The target is a bacterial DUF559 domain-containing protein.

Target sequence: MRQIIPYNPKLKELARQLRNQSTKSEIKLWQFLKGKQLKGYRFNRQKPLLNYIADFYCYELKLVIELNGYSHDFKDGQNRDFKKQQDLERAGLRVVRFTDNDVMDNIEGVVADLERIVNEIEESL

Starting minibinder sequence: DEEDEELDLEEILDVAMEQIKRNRGRKISEAMIQQIMSAARYQLGAKQIAKLIERLEKRAGNDPNGKKLIKLLKEVYKRKAAIEAAQ

A model of the two together, with the target as the first chain:
Amino acid sequence: MRQIIPYNPKLKELARQLRNQSTKSEIKLWQFLKGKQLKGYRFNRQKPLLNYIADFYCYELKLVIELNGYSHDFKDGQNRDFKKQQDLERAGLRVVRFTDNDVMDNIEGVVADLERIVNEIEESL
Amino acid sequence: DEEDEELDLEEILDVAMEQIKRNRGRKISEAMIQQIMSAARYQLGAKQIAKLIERLEKRAGNDPNGKKLIKLLKEVYKRKAAIEAAQ
């Protein structure tokens, strides 16, 4: 049975601001996600989930896509990523991560990985 | 932002329709009704709530659970629309 993941409503305005100030990698990946291009699935950008804002979210797949910048390579960023992922996974979501460099330098590989991940999710449904 | 609210609307509609189909001949639990109303209140603006009502009326307007959800969503809509008009 499908659930609606609750979120802190105070995050709604921040999510709107983030959608207006997307990074280069977010803009690039969005060009491949928008318009149901990834196997017919629709994604939110900057979706509030619990106390977090996910870069991309598909409710049909229960899939979160996170893009990591250079700050995620430092220890504090890795600790925040781990806590966010743990909380989201505990809520029943699958979280996948790509670096900004993956998106900017190897978008074809990112899309291929996402197609494989979506196939895995579909097979477990 | 309207596109993202449209996706939120579709998620709520899908959950509502699943509950209506699974509970034919009996009432949807009050806990689930409250979850659907809370999601509509916090995730949708008045315009999107009006669209959700319209789509539910088309798909489940004759179902007793559908009628109950629609009635409650109209109350959410009226309050939300009044707040937005005052802004």

All structures and binding outcomes here are computed predictions rather than measurements.

## Variant 1

Problem: Judge the binder's D4W variant: does predicted binding to the target drop?

Solution: Yes, it drops, and the parent sequence stays. In helix 1, D4 forms a salt bridge with target R19. Tryptophan lies against target K12, A15, R19 and P48, but this broader contact apparently does not repay the lost charge pairing.

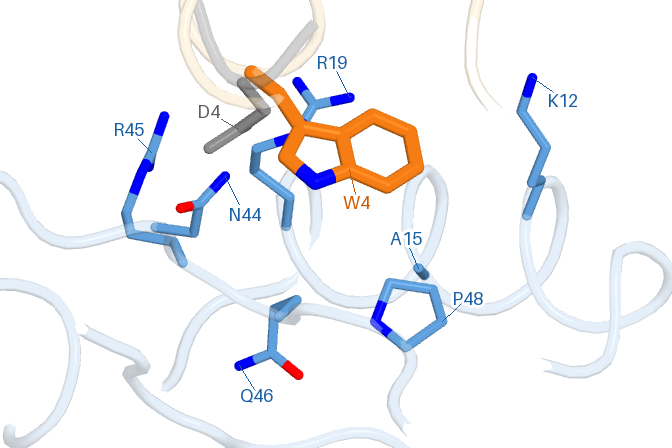
D4W, with the old side chain gray, the new one orange, and target residues including K12, A15, R19 and P48 blue. Each close-up shows one of several predicted models, with close polar atoms joined by dashes; only those that persist from model to model count as bonds in the text.

## Variant 2

Problem: Evaluate E5Q with Q19M: better binder, worse binder, or equivalent?

Solution: Equivalent, as modelled, and neither helix 1 change is kept. The binder loses E5's salt bridge to target K12 and Q19's faint contact with target M1, while its Q35 meets target Q3. That salt bridge seems dispensable.

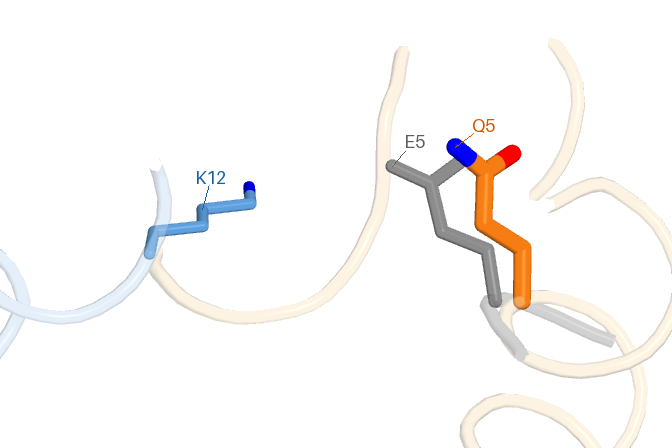
E5Q beside target K12.

## Variant 3

Problem: Is E3D with D14S an upgrade?

Solution: No, a predicted downgrade. Binder position 3 makes no lasting contact either way. Farther along helix 1, D14 pairs with target R2 and hydrogen-bonds to target Y59. Serine manages only a hydrogen bond to R2, and binder V15 loses touch with that arginine, making D14S the likelier cause.

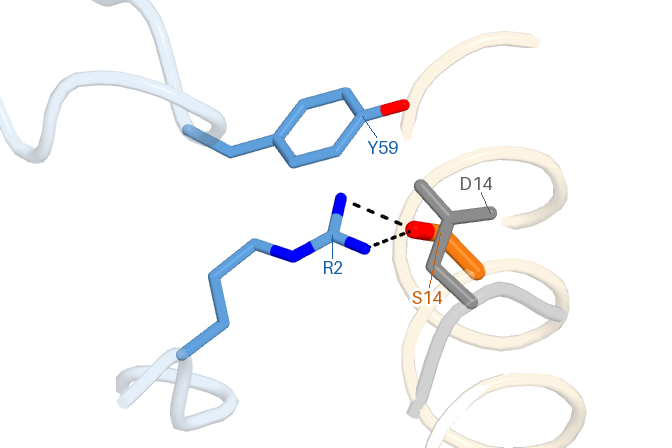
D14S with target R2 and Y59.

## Variant 4

Problem: Does E18K with Q43E disrupt the binder's association with the target?

Solution: Yes, predicted association is severely disrupted. Binder E18 hydrogen-bonds to the backbone of target R2, while Q43 in helix 2 contacts target Y7 and K12. The variant cannot be placed reliably. Lysine near R2 could be repelled, but either change may be responsible.

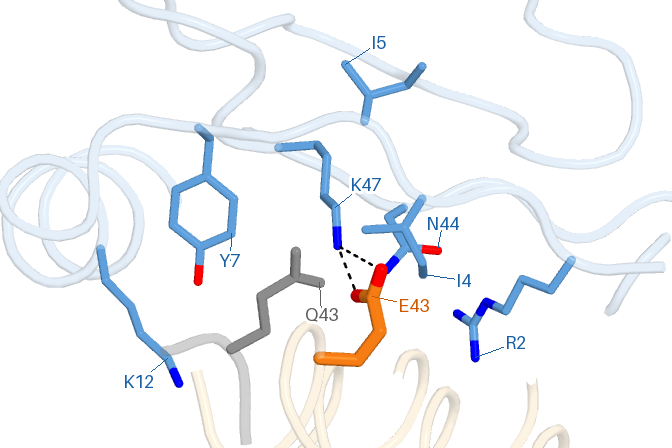
Q43E amid target residues including Y7, K12 and K47.

## Variant 5

Problem: Judge E10Q with D14S: does binding to the target drop?

Solution: Yes, it is predicted to drop. These changes neutralize two helix 1 acids that pair with target R42 and R2, respectively. No dependable complex emerges, so weaker charge attraction is only an inference.

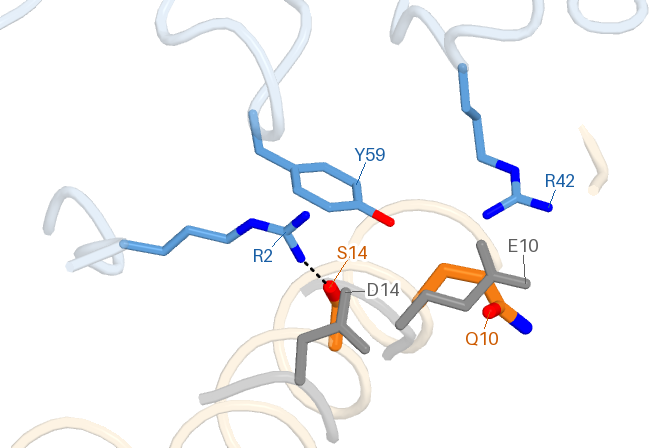
E10Q and D14S with target R2, R42 and Y59.

## Variant 6

Problem: Evaluate D1W with E11M: better, worse, or equivalent?

Solution: A far worse binder, by prediction. In the parent sequence, loop residue D1 touches target R16 and pairs with target R19, while E11 in helix 1 rests against target Y59. Both acids become hydrophobic, and the binding position turns uncertain, leaving their separate effects unknown.

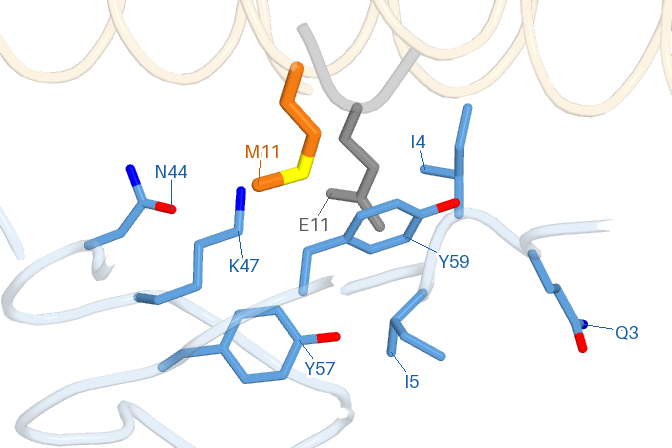
E11M near target I4, K47 and Y59.

## Variant 7

Problem: Is Q35N an upgrade?

Solution: Yes, a predicted upgrade, and it enters the parent sequence. In helix 2, Q35 has no stable partner. Asparagine, one methylene shorter, nestles against target I4 and hydrogen-bonds to its backbone, suggesting that the shorter amide fits better. Binder E11 also gains contact with target I4, and binder M32 with target Q3.

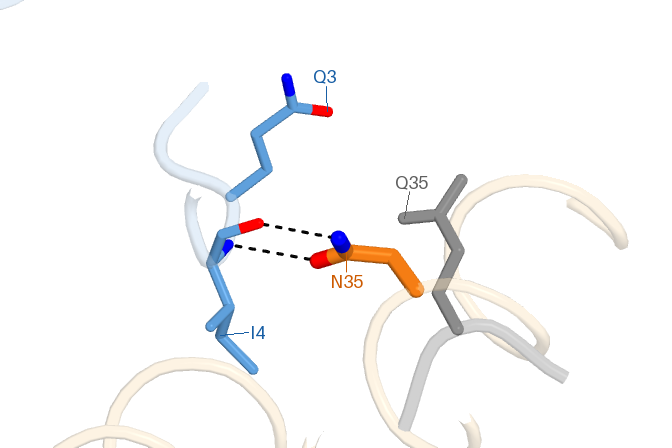
Q35N beside target Q3 and I4.

## Variant 8

Problem: Does E11Q with E18W disrupt association?

Solution: Yes, modelled association suffers greatly. In the new parent sequence, E11 touches target I4 and Y59, and E18 forms a salt bridge with target R2. The variant finds no convincing placement, perhaps because of lost charge, tryptophan's bulk, or both.

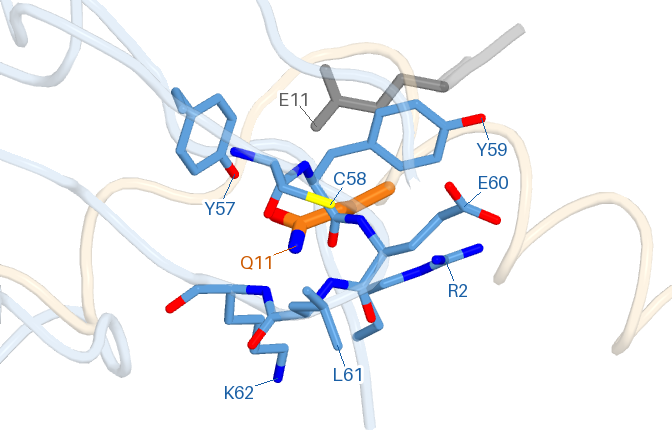
E11Q overlaid on the parent's pose, with target residues including R2, Y57 and Y59.

## Variant 9

Problem: Judge E11Q with D14E: does binding drop?

Solution: Yes, predicted binding drops sharply. Binder E11 and D14 both lie against target Y59, with D14 hydrogen-bonding to it. Neutralizing one and lengthening the other leaves no trustworthy complex, suggesting that this patch is sensitive to charge or reach.

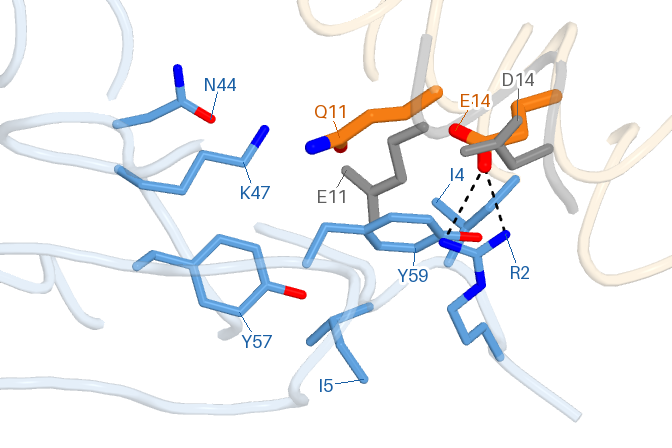
E11Q and D14E near target R2, I4 and Y59.

## Variant 10

Problem: Evaluate D4Y: better, worse, or equivalent?

Solution: Equivalent in the prediction, so the binder retains D4. Tyrosine trades the salt bridge to target R19 for packing against target A15, R19 and P48. Packing apparently can compensate here. The contacts do not explain why tryptophan fares worse in the earlier parent sequence.

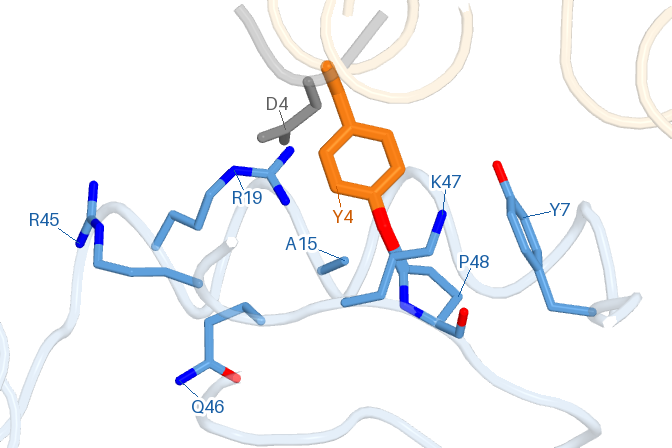
D4Y near target A15, R19 and P48, with the old binder overlaid on the new pose.

## Variant 11

Problem: Is E11S with D14N an upgrade?

Solution: No, a large predicted downgrade. Both binder positions facing target Y59 stay polar but lose their charge, and serine has less reach toward target I4. The complex is too uncertain to interpret, though polarity alone seems insufficient for this pair.

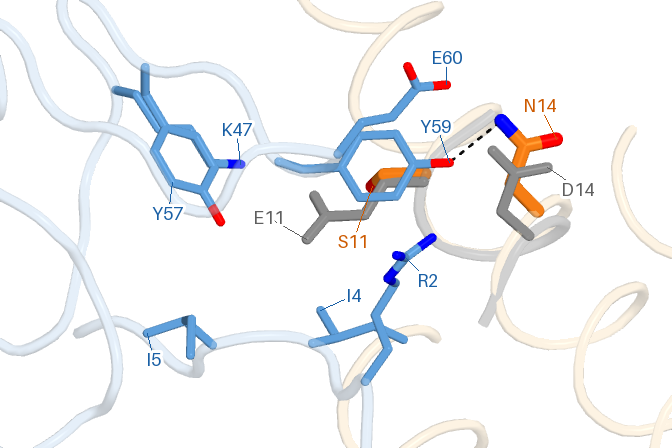
E11S and D14N near target I4, K47 and Y59.

## Variant 12

Problem: Does E18D with A39I disrupt association?

Solution: Yes, computed association is badly disrupted. Aspartate shortens the acid paired with target R2, while isoleucine enlarges a small helix 2 residue that sits against target I4. Crowding at I4 is plausible, although there is no reliable structure to show it.

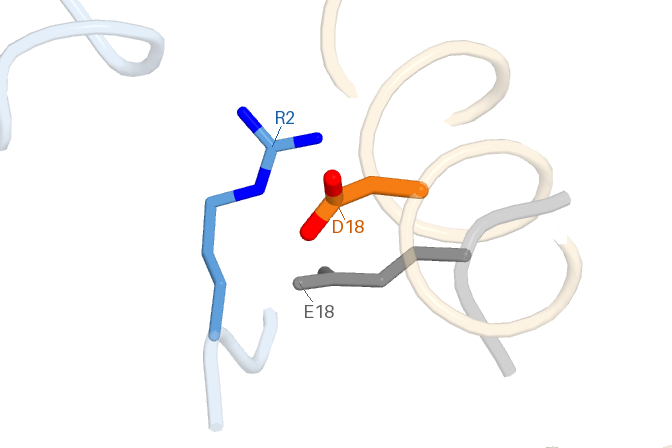
E18D overlaid on the parent's pose, beside target R2.

## Variant 13

Problem: Judge E11I with Q19L: does binding drop?

Solution: Yes, expected binding drops steeply, and the binder has no clear placement. Its Q19 only grazes target R2, whereas its E11 lies against target I4 and Y59. The branched, uncharged isoleucine is therefore the stronger suspect, though it is not tested alone.

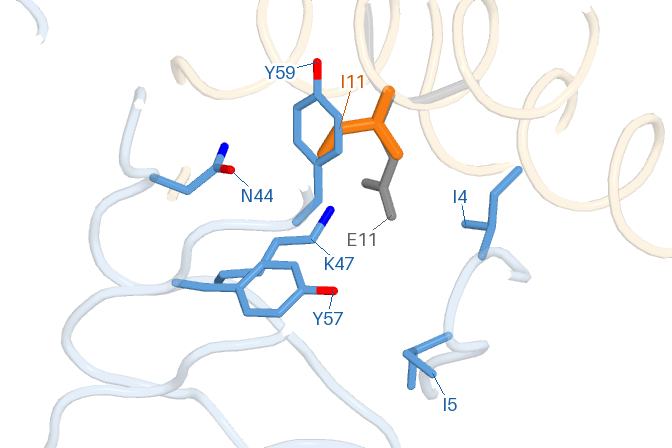
E11I overlaid on the parent's pose, near target I4, K47 and Y59.

## Variant 14

Problem: Evaluate L7Q with E11M: better, worse, or equivalent?

Solution: A worse binder, as modelled. In helix 1, L7 rests on target R42 and N44. Glutamine retains the N44 contact and hydrogen-bonds to target R19 and the R45 backbone, while methionine keeps target I4 and Y59 and adds K47.

However, the binder shifts. Its D14 trades the hydrogen bond to target Y59 for a salt bridge to target R42, and its I12 and M32 leave target I4 and Q3. The new contacts apparently do not make up for those displaced.

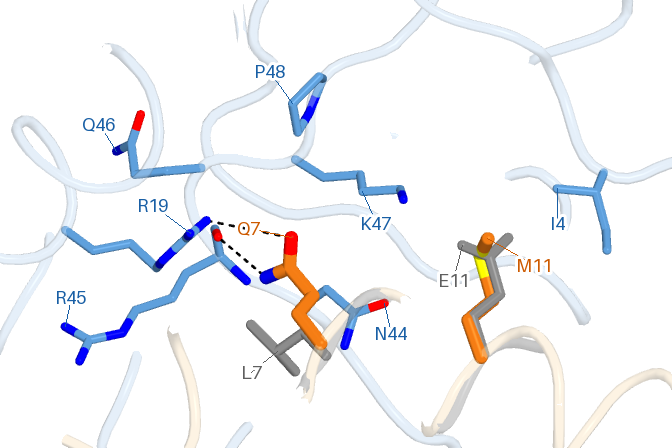
L7Q and E11M near target I4, R19, N44, R45 and K47, with the old binder overlaid on the new pose.

## Variant 15

Problem: Is R22K with N35F an upgrade?

Solution: No, a major predicted downgrade, with no credible bound arrangement. In helix 1, R22 leans on target M1, a contact lysine might alter. Phenylalanine adds bulk, and its ring cannot replace binder N35's hydrogen bond to the target I4 backbone. Either change could contribute.

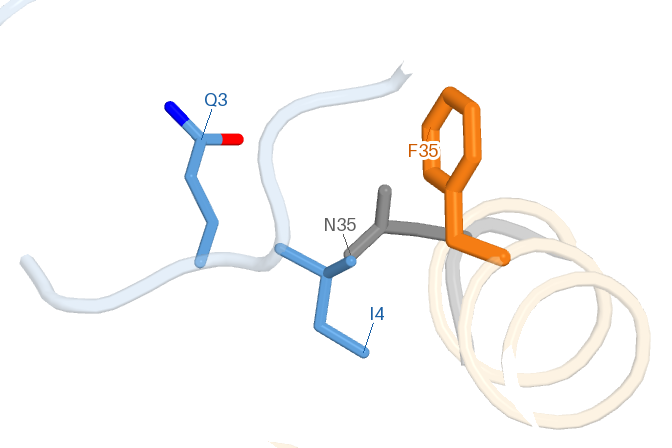
N35F beside target Q3 and I4.

## Variant 16

Problem: Does L7N disrupt association?

Solution: No, predicted association is essentially unaffected, and L7 stays. Asparagine hydrogen-bonds to target R42 and N44, the residues leucine packs against. Binder E10 loses its salt bridge to R42, but binder E11 gains one to target K47, and binder D8 meets target Y7. Gains and losses seem to cancel.

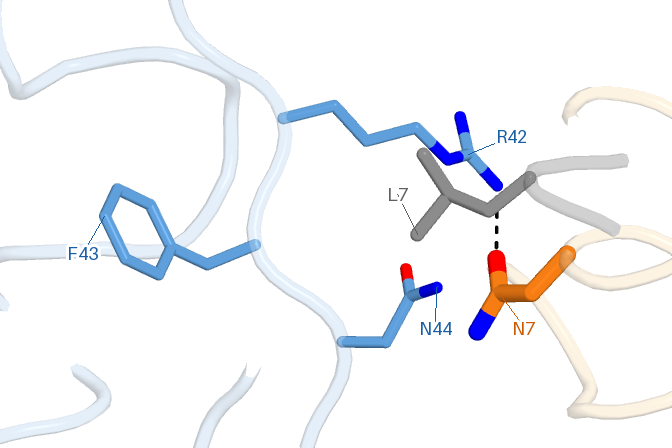
L7N with target R42, F43 and N44.

## Variant 17

Problem: Judge E18D alone: does binding drop?

Solution: No, predicted binding holds steady, and the parent sequence keeps E18. The shorter acid scarcely reaches target R2, so that salt bridge appears optional. This points to A39I, alone or in combination, as the trouble in variant 12.

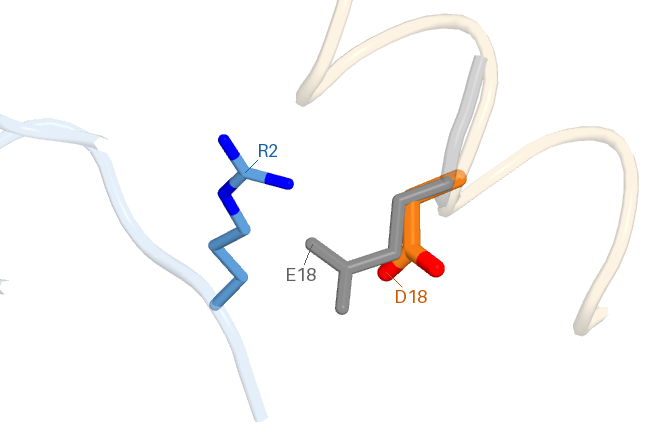
E18D beside target R2.

## Variant 18

Problem: Evaluate Q34A with N35Q: better, worse, or equivalent?

Solution: A worse binder, by prediction. Position 34 in helix 2 has no persistent contact before or after. Glutamine at 35 still touches target I4 and bonds to its backbone, but binder M32 loses target Q3. Together with variant 7, this suggests that asparagine's benefit involves the surrounding fit as well as its hydrogen bond.

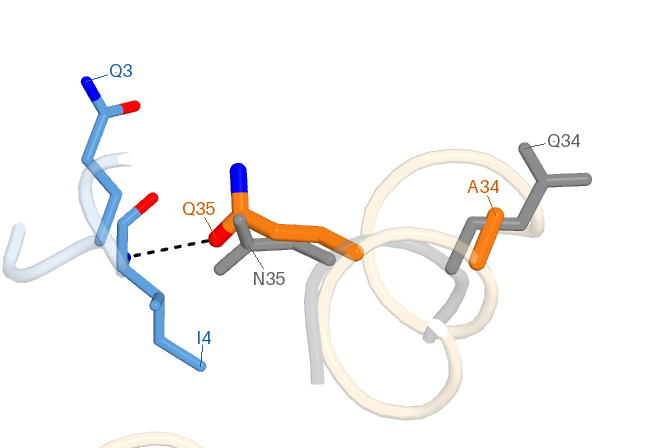
Q34A and N35Q with target Q3 and I4.

## Variant 19

Problem: Is E10D with Y42L an upgrade?

Solution: Yes, a predicted upgrade, and both changes are kept. Binder D10 preserves the salt bridge to target R42 and adds packing against it. In helix 2, Y42 touches target P9 and bonds through its backbone to target Y7. Leucine lies against both, with its backbone bonding to target K12 instead.

Binder L7 also gains target F43 and Y59, and binder D8 hydrogen-bonds to target N44. The smaller side chains may allow closer seating, but neither can be credited alone.

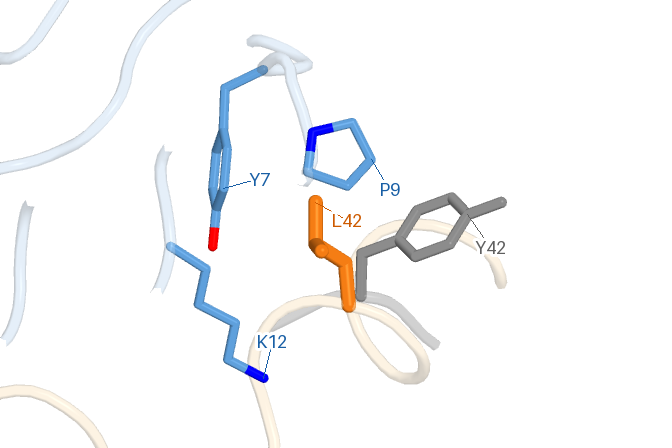
Y42L with target Y7, P9 and K12.

## The resulting design

The best design is variant 19, which carries E10D, Q35N and Y42L. It is predicted to bind far better than the start, with a confidently modelled interface.

Final sequence: DEEDEELDLDEILDVAMEQIKRNRGRKISEAMIQNIMSAARLQLGAKQIAKLIERLEKRAGNDPNGKKLIKLLKEVYKRKAAIEAAQ

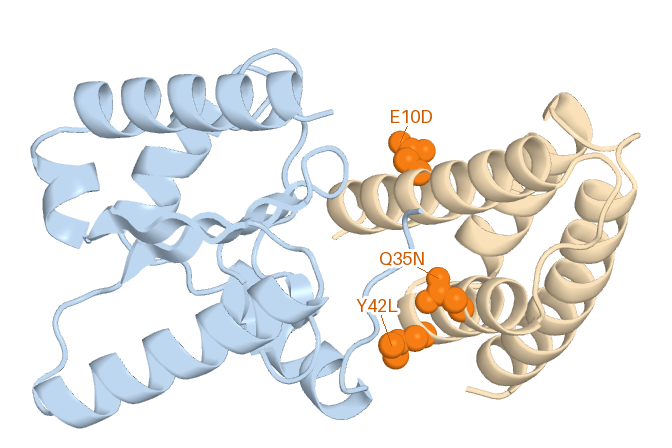
The final complex, with the target pale blue, the binder pale orange, and side chains that differ from the start as orange spheres.

## What this target wants

The predictions favor an acidic helix 1 facing the target's basic residues, with binder D4, D8, D10 and E18 pairing with target R19, K47, R42 and R2, respectively. They also favor keeping binder E11 and D14 against target Y59. Every variant altering either fares worse, although each includes a second change.

Around target I4, the modelled interface uses the binder's hydrophobic I12 and V15, small A39 and short amide N35. Binder L42, favored together with D10, covers target Y7 and P9, while binder Q43 contacts target Y7 and K47.

Predicted binding tolerates tyrosine at binder position 4, asparagine at 7 and aspartate at 18. The predictions discourage tryptophan at 4 and, on the less direct evidence of paired changes, added bulk at 35 or 39 and lysine or tryptophan at 18.